Side-chain substitutions in a nanobody modelled against homogentisate 1,2-dioxygenase

The target, from Sphingosinicella and possibly one domain of the protein, had the sequence: MARFTMAWAAGVGFLIAGPALAQTHCPTDAAPLPPELATWSAAPAPLSKDAALTAGIPARAALKPTSEVTFTSAPERETKPDSFGGVLRFETPEAGTWRVSLGAGGWIDVLSGGKPVASIAHGHGPACSGIRKIVDFALPAGTYVLQISNAATNSIDVMVARAP

The starting binder, a nanobody numbered sequentially along its chain, was: QVQLVESGGGLVQAGGSLRLSCAASGFTITGGFLAWYRQAPGKEREWVAAILPVNGEKKYADSVKGRFTISRDNAKNTVYLQMNSLKPEDTAVYYCYVKKKKSYWGQGTQVTVSA

Predicted structure:
């Protein structure tokens, strides 16, 4: 598939459309999100103490200092001093590509039966969306652990949704 | 004027039922994220139920699954929350929320469940 990008040499899958069209200022009512992310800008609510995410519903997760987190499995990336993390759960009612979105920087691990699942894609969210990290996983139906590490603050907005 | 107006709240004994309505004016609810949130005194607002915008899938917080049902009537431009088997811990102000290009909140309706 012959895709031309304005960057000529950048193999970056996430490009600003042409140099002349980029904007650095983001209006408060930025462009609509794609369907699977459409609920991201809804008002997130605090996540319950059981830390279960509901697919398609944005949540605000409380995070702990890394030294206080009991990770189910060591995060794939070395944790930073003075970072925050957490352990959440989610269920997939059907097989598919499952997209984990974060509103700030952080590292994402998804575990099945305590073992890491390899991601199939990653990147940033759409410009001006407030989504800072997206990671995709090919998952059968089931129950998964979502680990967040290397976050800068003690809370983070997060959502799991099925991608088309 | 654009607004959401909730109704149907009130005082009910534990085990009882209430049906909340949220009538929208000035915009249509079709295609929106439709949701109910609640806030009990001294607690953070929490999500209760939603209808997702694309496929119309209904989602519920664990605390209300099997007891509450969210629905909509596009012809009446109204969102509903049927609340059955009510418990004292359901006591809260219930807020209707609709997200399309903008977020719209109702002013809230009080639900009080006595023991």
């Amino acid at each position: 598939m012959a895709r031309f990008t304005m960057a000529w040499a950048a193999g970056v899958g996430f490009l600003i459309a042409g140099p002349a069209l980029a904007q650095t200022h983001c209006p408060t009512d930025a462009a609509p999100l794609p369907p699977e992310l459409a609920t991201w800008s809804a008002a997130p609510a605090p996540l319950s103490k059981d830390a279960a995410l509901t697919a398609g519903i944005p949540a605000r997760a409380a995070l702990k200092p890394t030294s206080e987190v009991t990770f189910t499995s060591a995060p794939e990336r070395e944790t930073k001093p003075d970072s925050f993390g957490g352990v959440l759960r989610f269920e997939t009612p059907e097989a598919g590509t499952w997209r984990v979105s974060l509103g700030a920087g952080g590292w994402i691990d998804v575990l099945s039966g305590g073992k890491p699942v390899a991601s199939i894609a990653h990147g940033h969210g759409p410009a001006c969306s407030g989504i800072r990290k997206i990671v995709d996983f090919a998952l059968p139906a089931g129950t998964y652990v979502l680990q967040i590490s290397n976050a800068a603050t003690n809370s983070i907005d997060v959502m799991v949704a099925r991608a088309p | 004027q654009v607004q959401l107006v909730e109704s149907g709240g009130g005082l009910v004994q534990a085990g009882g039922s209430l049906r909340l309505s949220c009538a929208a004016s000035g915009f249509t609810i079709t295609g929106g994220f439709l949701a109910w949130y609640r806030q009990a005194p001294g607690k953070e607002r929490e999500w209760v139920a939603a209808i997702l915008p694309v496929n119309g899938e209904k989602k519920y917080a664990d605390s209300v699954k099997g007891r509450f049902t969210i629905s909509r009537d596009n012809a009446k431009n109204t969102v509903y929350l049927q609340m059955n088997s009510l418990k004292p811990e359901d006591t809260a102000v219930y807020y209707c929320y609709v997200k399309k290009k903008k977020s719209y909140w109702g002013q809230g309706t009080q639900v009080t469940v006595s023991a």

The site comprised the target's helical residues A38, T39 and S41 and its loop residues A42, A43, A45, P46, A52 and T54 to I57, a largely uncharged surface of mostly small side chains. The binder met it with all three CDRs and framework residues Y37, E44, W47 and W105. All structures and binding effects described here were computed, and none was measured.

The first mutant combined T30S in CDR1 with K101G in CDR3, where neither original residue touched the target steadily. With these applied, predicted binding went down. The complex could not be modelled with confidence, which the contacts did not explain.

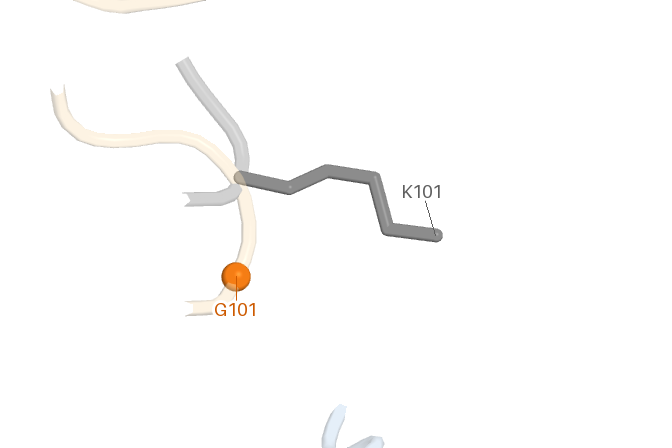
K101G, with no target residue near enough to draw; close-ups show old side chains in gray, new ones in orange and target residues in blue. Here and below, any dashes link polar atoms that lie close in one sampled model; only those that persist from model to model count as bonds in the text.

L52N, K59M and K99T followed. The binder's L52 had packed against target G56, K59 had lain against target T54 and I57 and hydrogen-bonded to the A55 backbone, and K99 had packed against and hydrogen-bonded to target S41. Predicted binding got worse. No reliable arrangement emerged, perhaps because three contacts were disturbed together.

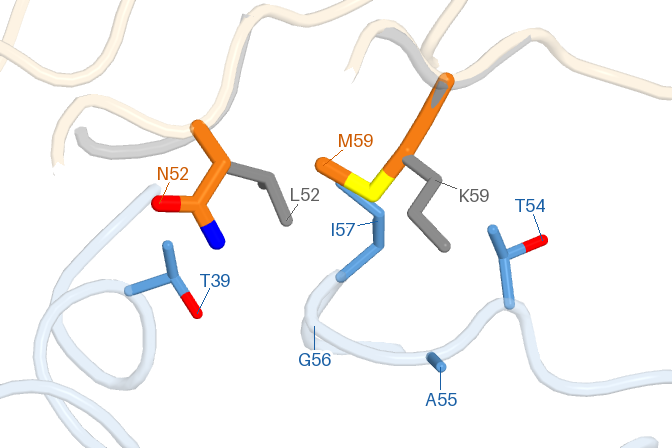
K59M and L52N overlaid on the earlier pose, with target T39 and T54 to I57.

V54F, Y97W and S103F replaced binder residues that had, respectively, rested on target P35, packed against A42 and A43 while hydrogen-bonding to the A43 backbone, and grazed S41. Placed in the starting design, they shifted predicted binding unfavorably. The binder's position became uncertain, and three larger side chains may have crowded the surface.

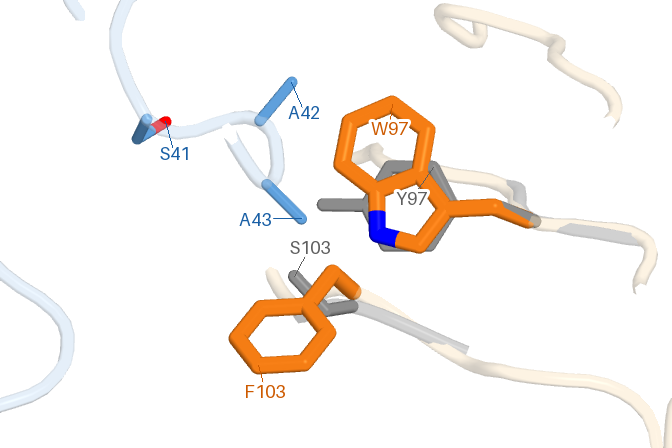
Y97W and S103F overlaid on the earlier pose, with target S41, A42 and A43.

F33N, L52G and K99S altered the phenylalanine lying across target T39, A42 and I57, along with the contacts to G56 and S41. Predicted binding was down against the starting design. No dependable pose was found, plausibly because so much nonpolar packing surface had been removed.

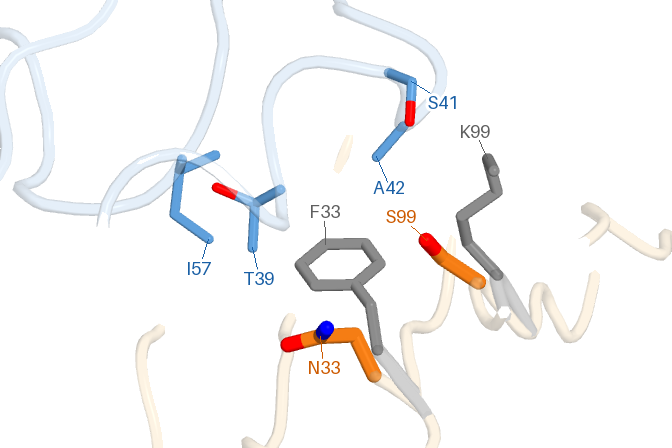
F33N and K99S overlaid on the earlier pose, with target T39, S41, A42 and I57.

F33Y and K99R changed the ring over target T39, A42 and I57 and the lysine at S41. With this pair applied, modelled binding fell. The pose was unresolved although both substitutions were conservative, suggesting that at least one position was sensitive to added bulk or polar groups.

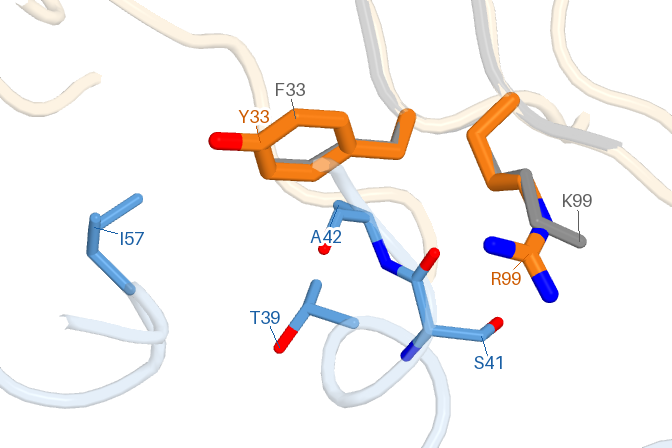
K99R and F33Y overlaid on the earlier pose, with target T39, S41, A42 and I57.

L52F and Y97K replaced the binder's contacts with target G56 and with A42 and A43. Here, predicted binding worsened. The model gave no trustworthy placement; a charged lysine may have suited two alanines poorly, though the larger residue at 52 could also have contributed.

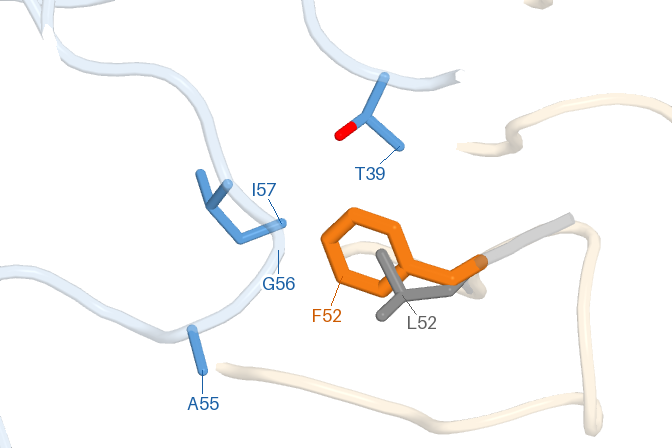
L52F overlaid on the earlier pose, with target T39, A55, G56 and I57.

V54G and K58L both lay in CDR2, where the valine had touched target P35 and the lysine had no steady partner. They shifted predicted binding favorably, and this mutant became the best design so far. Neither new residue contacted the target steadily, so the contacts did not explain the gain, although the loop may have settled differently. In this design, binder L52 only brushed target T39, G56 and I57, and K99 packed against S41 without its hydrogen bond.

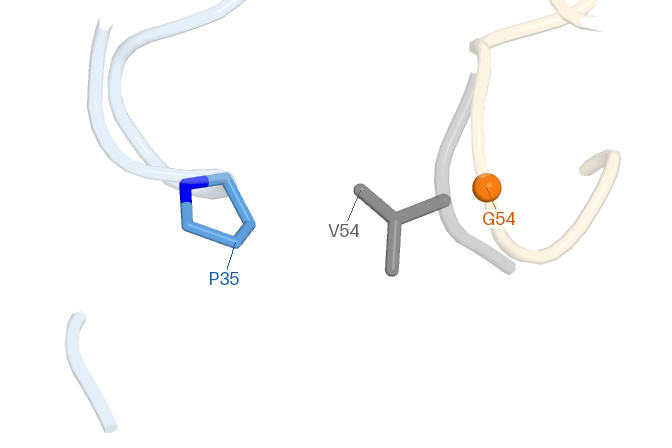
V54G, with target P35.

On that background came A50Y, Y97F and K99D. The binder's A50 had grazed target I57, Y97 had engaged A42 and A43, and K99 had rested on S41. Predicted binding was far down against the best design so far. No credible pose remained. Crowding near I57, loss of the tyrosine hydroxyl and charge reversal at 99 were all possible causes.

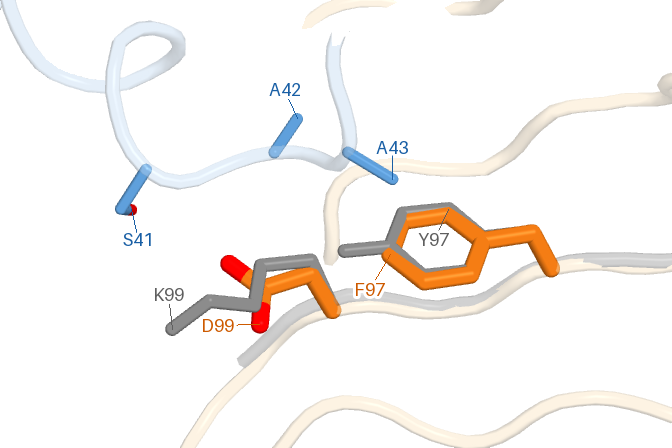
Y97F and K99D overlaid on the earlier pose, with target S41, A42 and A43.

F33Y and L52F changed two binder residues that both reached target T39 and I57. With these applied, predicted binding dropped steeply. The binder could not be placed reliably, possibly because two enlarged side chains competed for the same space.

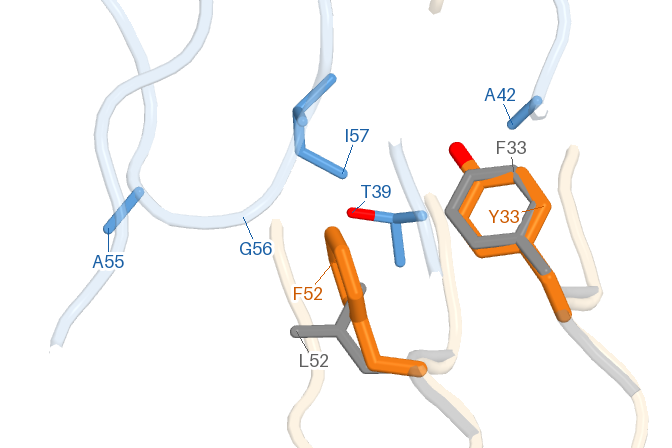
F33Y and L52F overlaid on the earlier pose, with target T39, A42 and A55 to I57.

F33S and Y97F altered the two binder rings that shared target A42. For this pair, modelled binding got much worse. The interface was undefined; serine presumably could not cover the patch beneath F33, and phenylalanine had no hydroxyl to offer the A43 backbone.

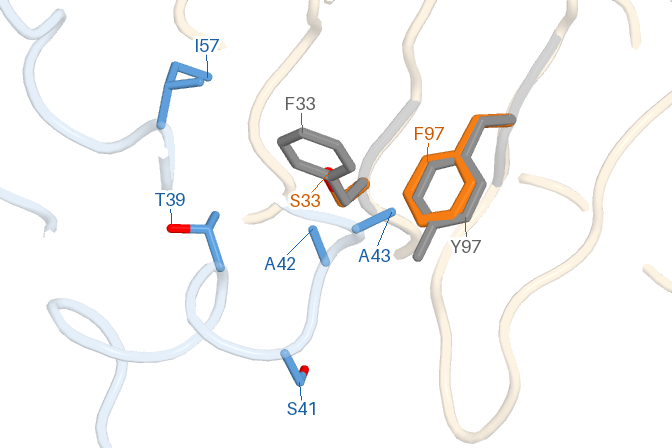
F33S and Y97F overlaid on the earlier pose, with target T39, S41 to A43 and I57.

F33V and Y97L put aliphatic residues in place of the same rings, which together spanned target T39, A42, A43 and I57. They shifted predicted binding very unfavorably. Again no convincing pose formed, suggesting that hydrophobicity alone was insufficient at one or both positions.

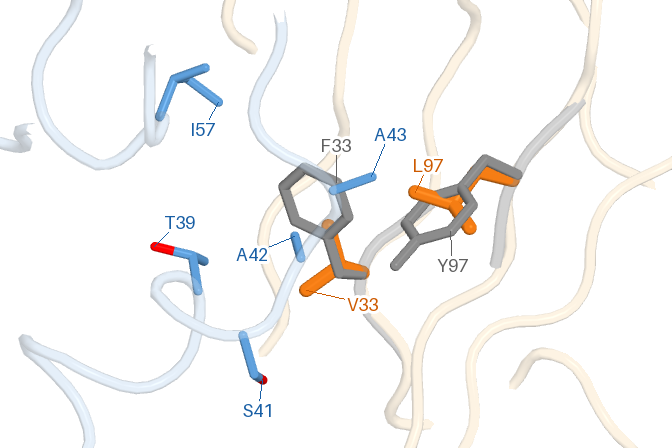
F33V and Y97L overlaid on the earlier pose, with target T39, S41 to A43 and I57.

K59F, Y97Q and K99N replaced the binder's contacts with target T54, A55 and I57, with A42 and A43, and with S41. Predicted binding was sharply down against the best design so far. The complex was left uncertain. A rigid ring may have fitted poorly where lysine had lain, and the two amides offered less nonpolar surface.

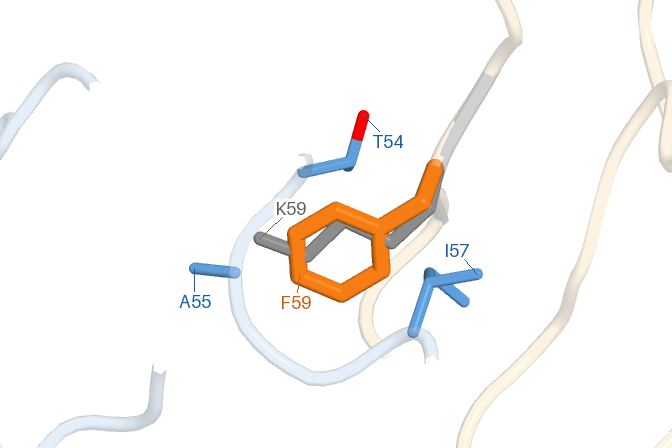
K59F overlaid on the earlier pose, with target T54, A55 and I57.

N55D, K99L and K101G came next. Of the original binder residues, only K99 had a steady contact, against target S41. With these applied, predicted binding went up, and the mutant became the best design so far. L99 packed against both S41 and A42, while D55 and G101 had no steady partners. Leucine plausibly suited this uncharged patch better than lysine, but no mutant isolated its effect. Binder Y97 now packed only against A42, and neither it nor K59 kept its hydrogen bond to the target backbone.

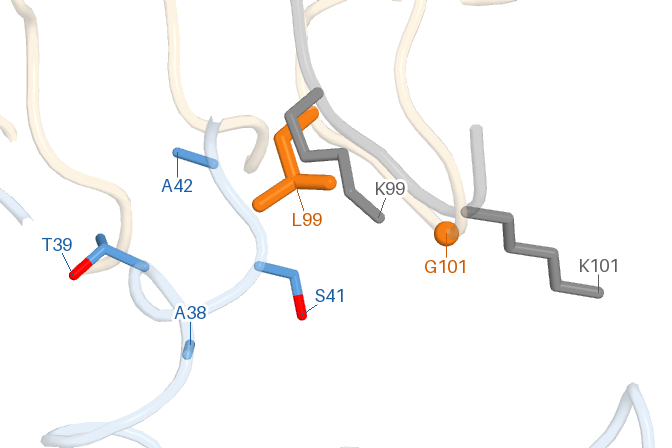
K99L and K101G, with target A38, T39, S41 and A42.

In this new background, A50R and L99A changed the binder's light contact with target I57 and its packing against S41 and A42. Predicted binding became far worse. The binder adopted a different pose, with R50 hydrogen-bonded to the target's A43 backbone and A99 against I57. A long charged residue at 50, lost packing at 99, or both may have displaced it.

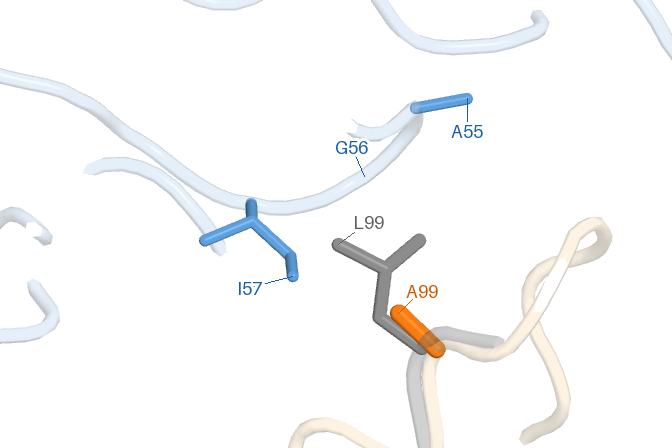
L99A with the old binder overlaid on the new pose, showing target A55, G56 and I57.

Y97H and L99M replaced two binder residues that met at target A42, the leucine also touching S41. Placed in the best design so far, they shifted predicted binding strongly for the worse. No pose could be assigned confidently. Histidine's smaller, more polar ring or methionine's flexibility may have loosened the packing.

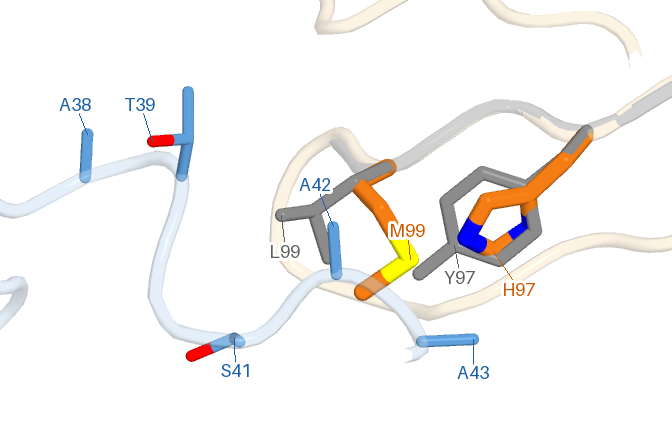
L99M and Y97H overlaid on the earlier pose, with target A38, T39 and S41 to A43.

P53T, K59F and Y97L changed the binder's contacts with target T39, with T54 and I57, and with A42, respectively. Predicted binding was far down against the best design so far. The placement was unreliable, perhaps because losing proline relaxed CDR2 while two other packing residues changed shape.

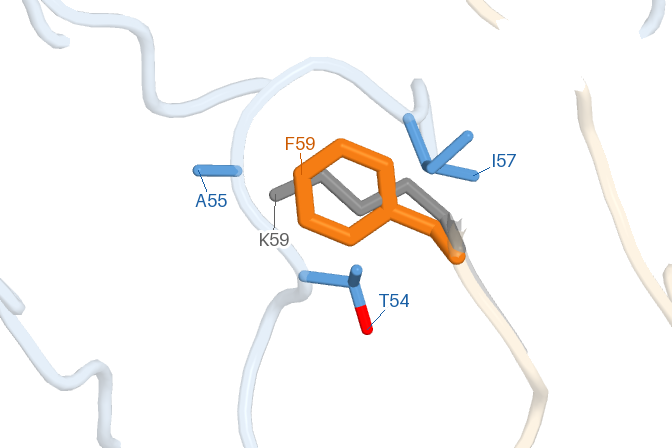
K59F overlaid on the earlier pose, with target T54, A55 and I57.

The best design overall carried V54G, N55D, K58L, K99L and K101G. It was predicted to bind far better than the starting design, with a moderately confident interface. Its sequence was: QVQLVESGGGLVQAGGSLRLSCAASGFTITGGFLAWYRQAPGKEREWVAAILPGDGELKYADSVKGRFTISRDNAKNTVYLQMNSLKPEDTAVYYCYVLKGKSYWGQGTQVTVSA

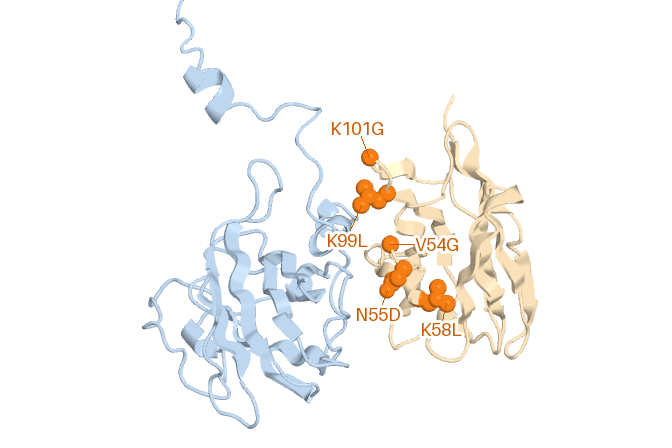
The final complex, with the target pale blue, the binder pale orange and side chains that differ from the start as orange spheres.

Overall, the predictions favored close, largely nonpolar packing on this target. Its T39, A42 and I57 were covered by binder F33, flanked by P53 on T39 and L52 on G56. Target A42 also met the aromatic Y97 and the branched L99, which reached S41 as well. Target T54 and I57 took the ring of W47 and the long chain of K59. Framework Y37 hydrogen-bonded to the target's A43 backbone and packed on that residue alongside W105, while E44 lay against P46, although no framework residue was varied.

The predictions favored keeping F33, L52, Y97 and K59, and avoiding bulky residues at binder position 50, since every mutant that altered one of these positions fared worse. At 99, leucine was the only replacement found in an improved design; small, polar or charged replacements and methionine appeared only in poorer ones. Because substitutions always came in groups, these preferences remained inferences about individual residues.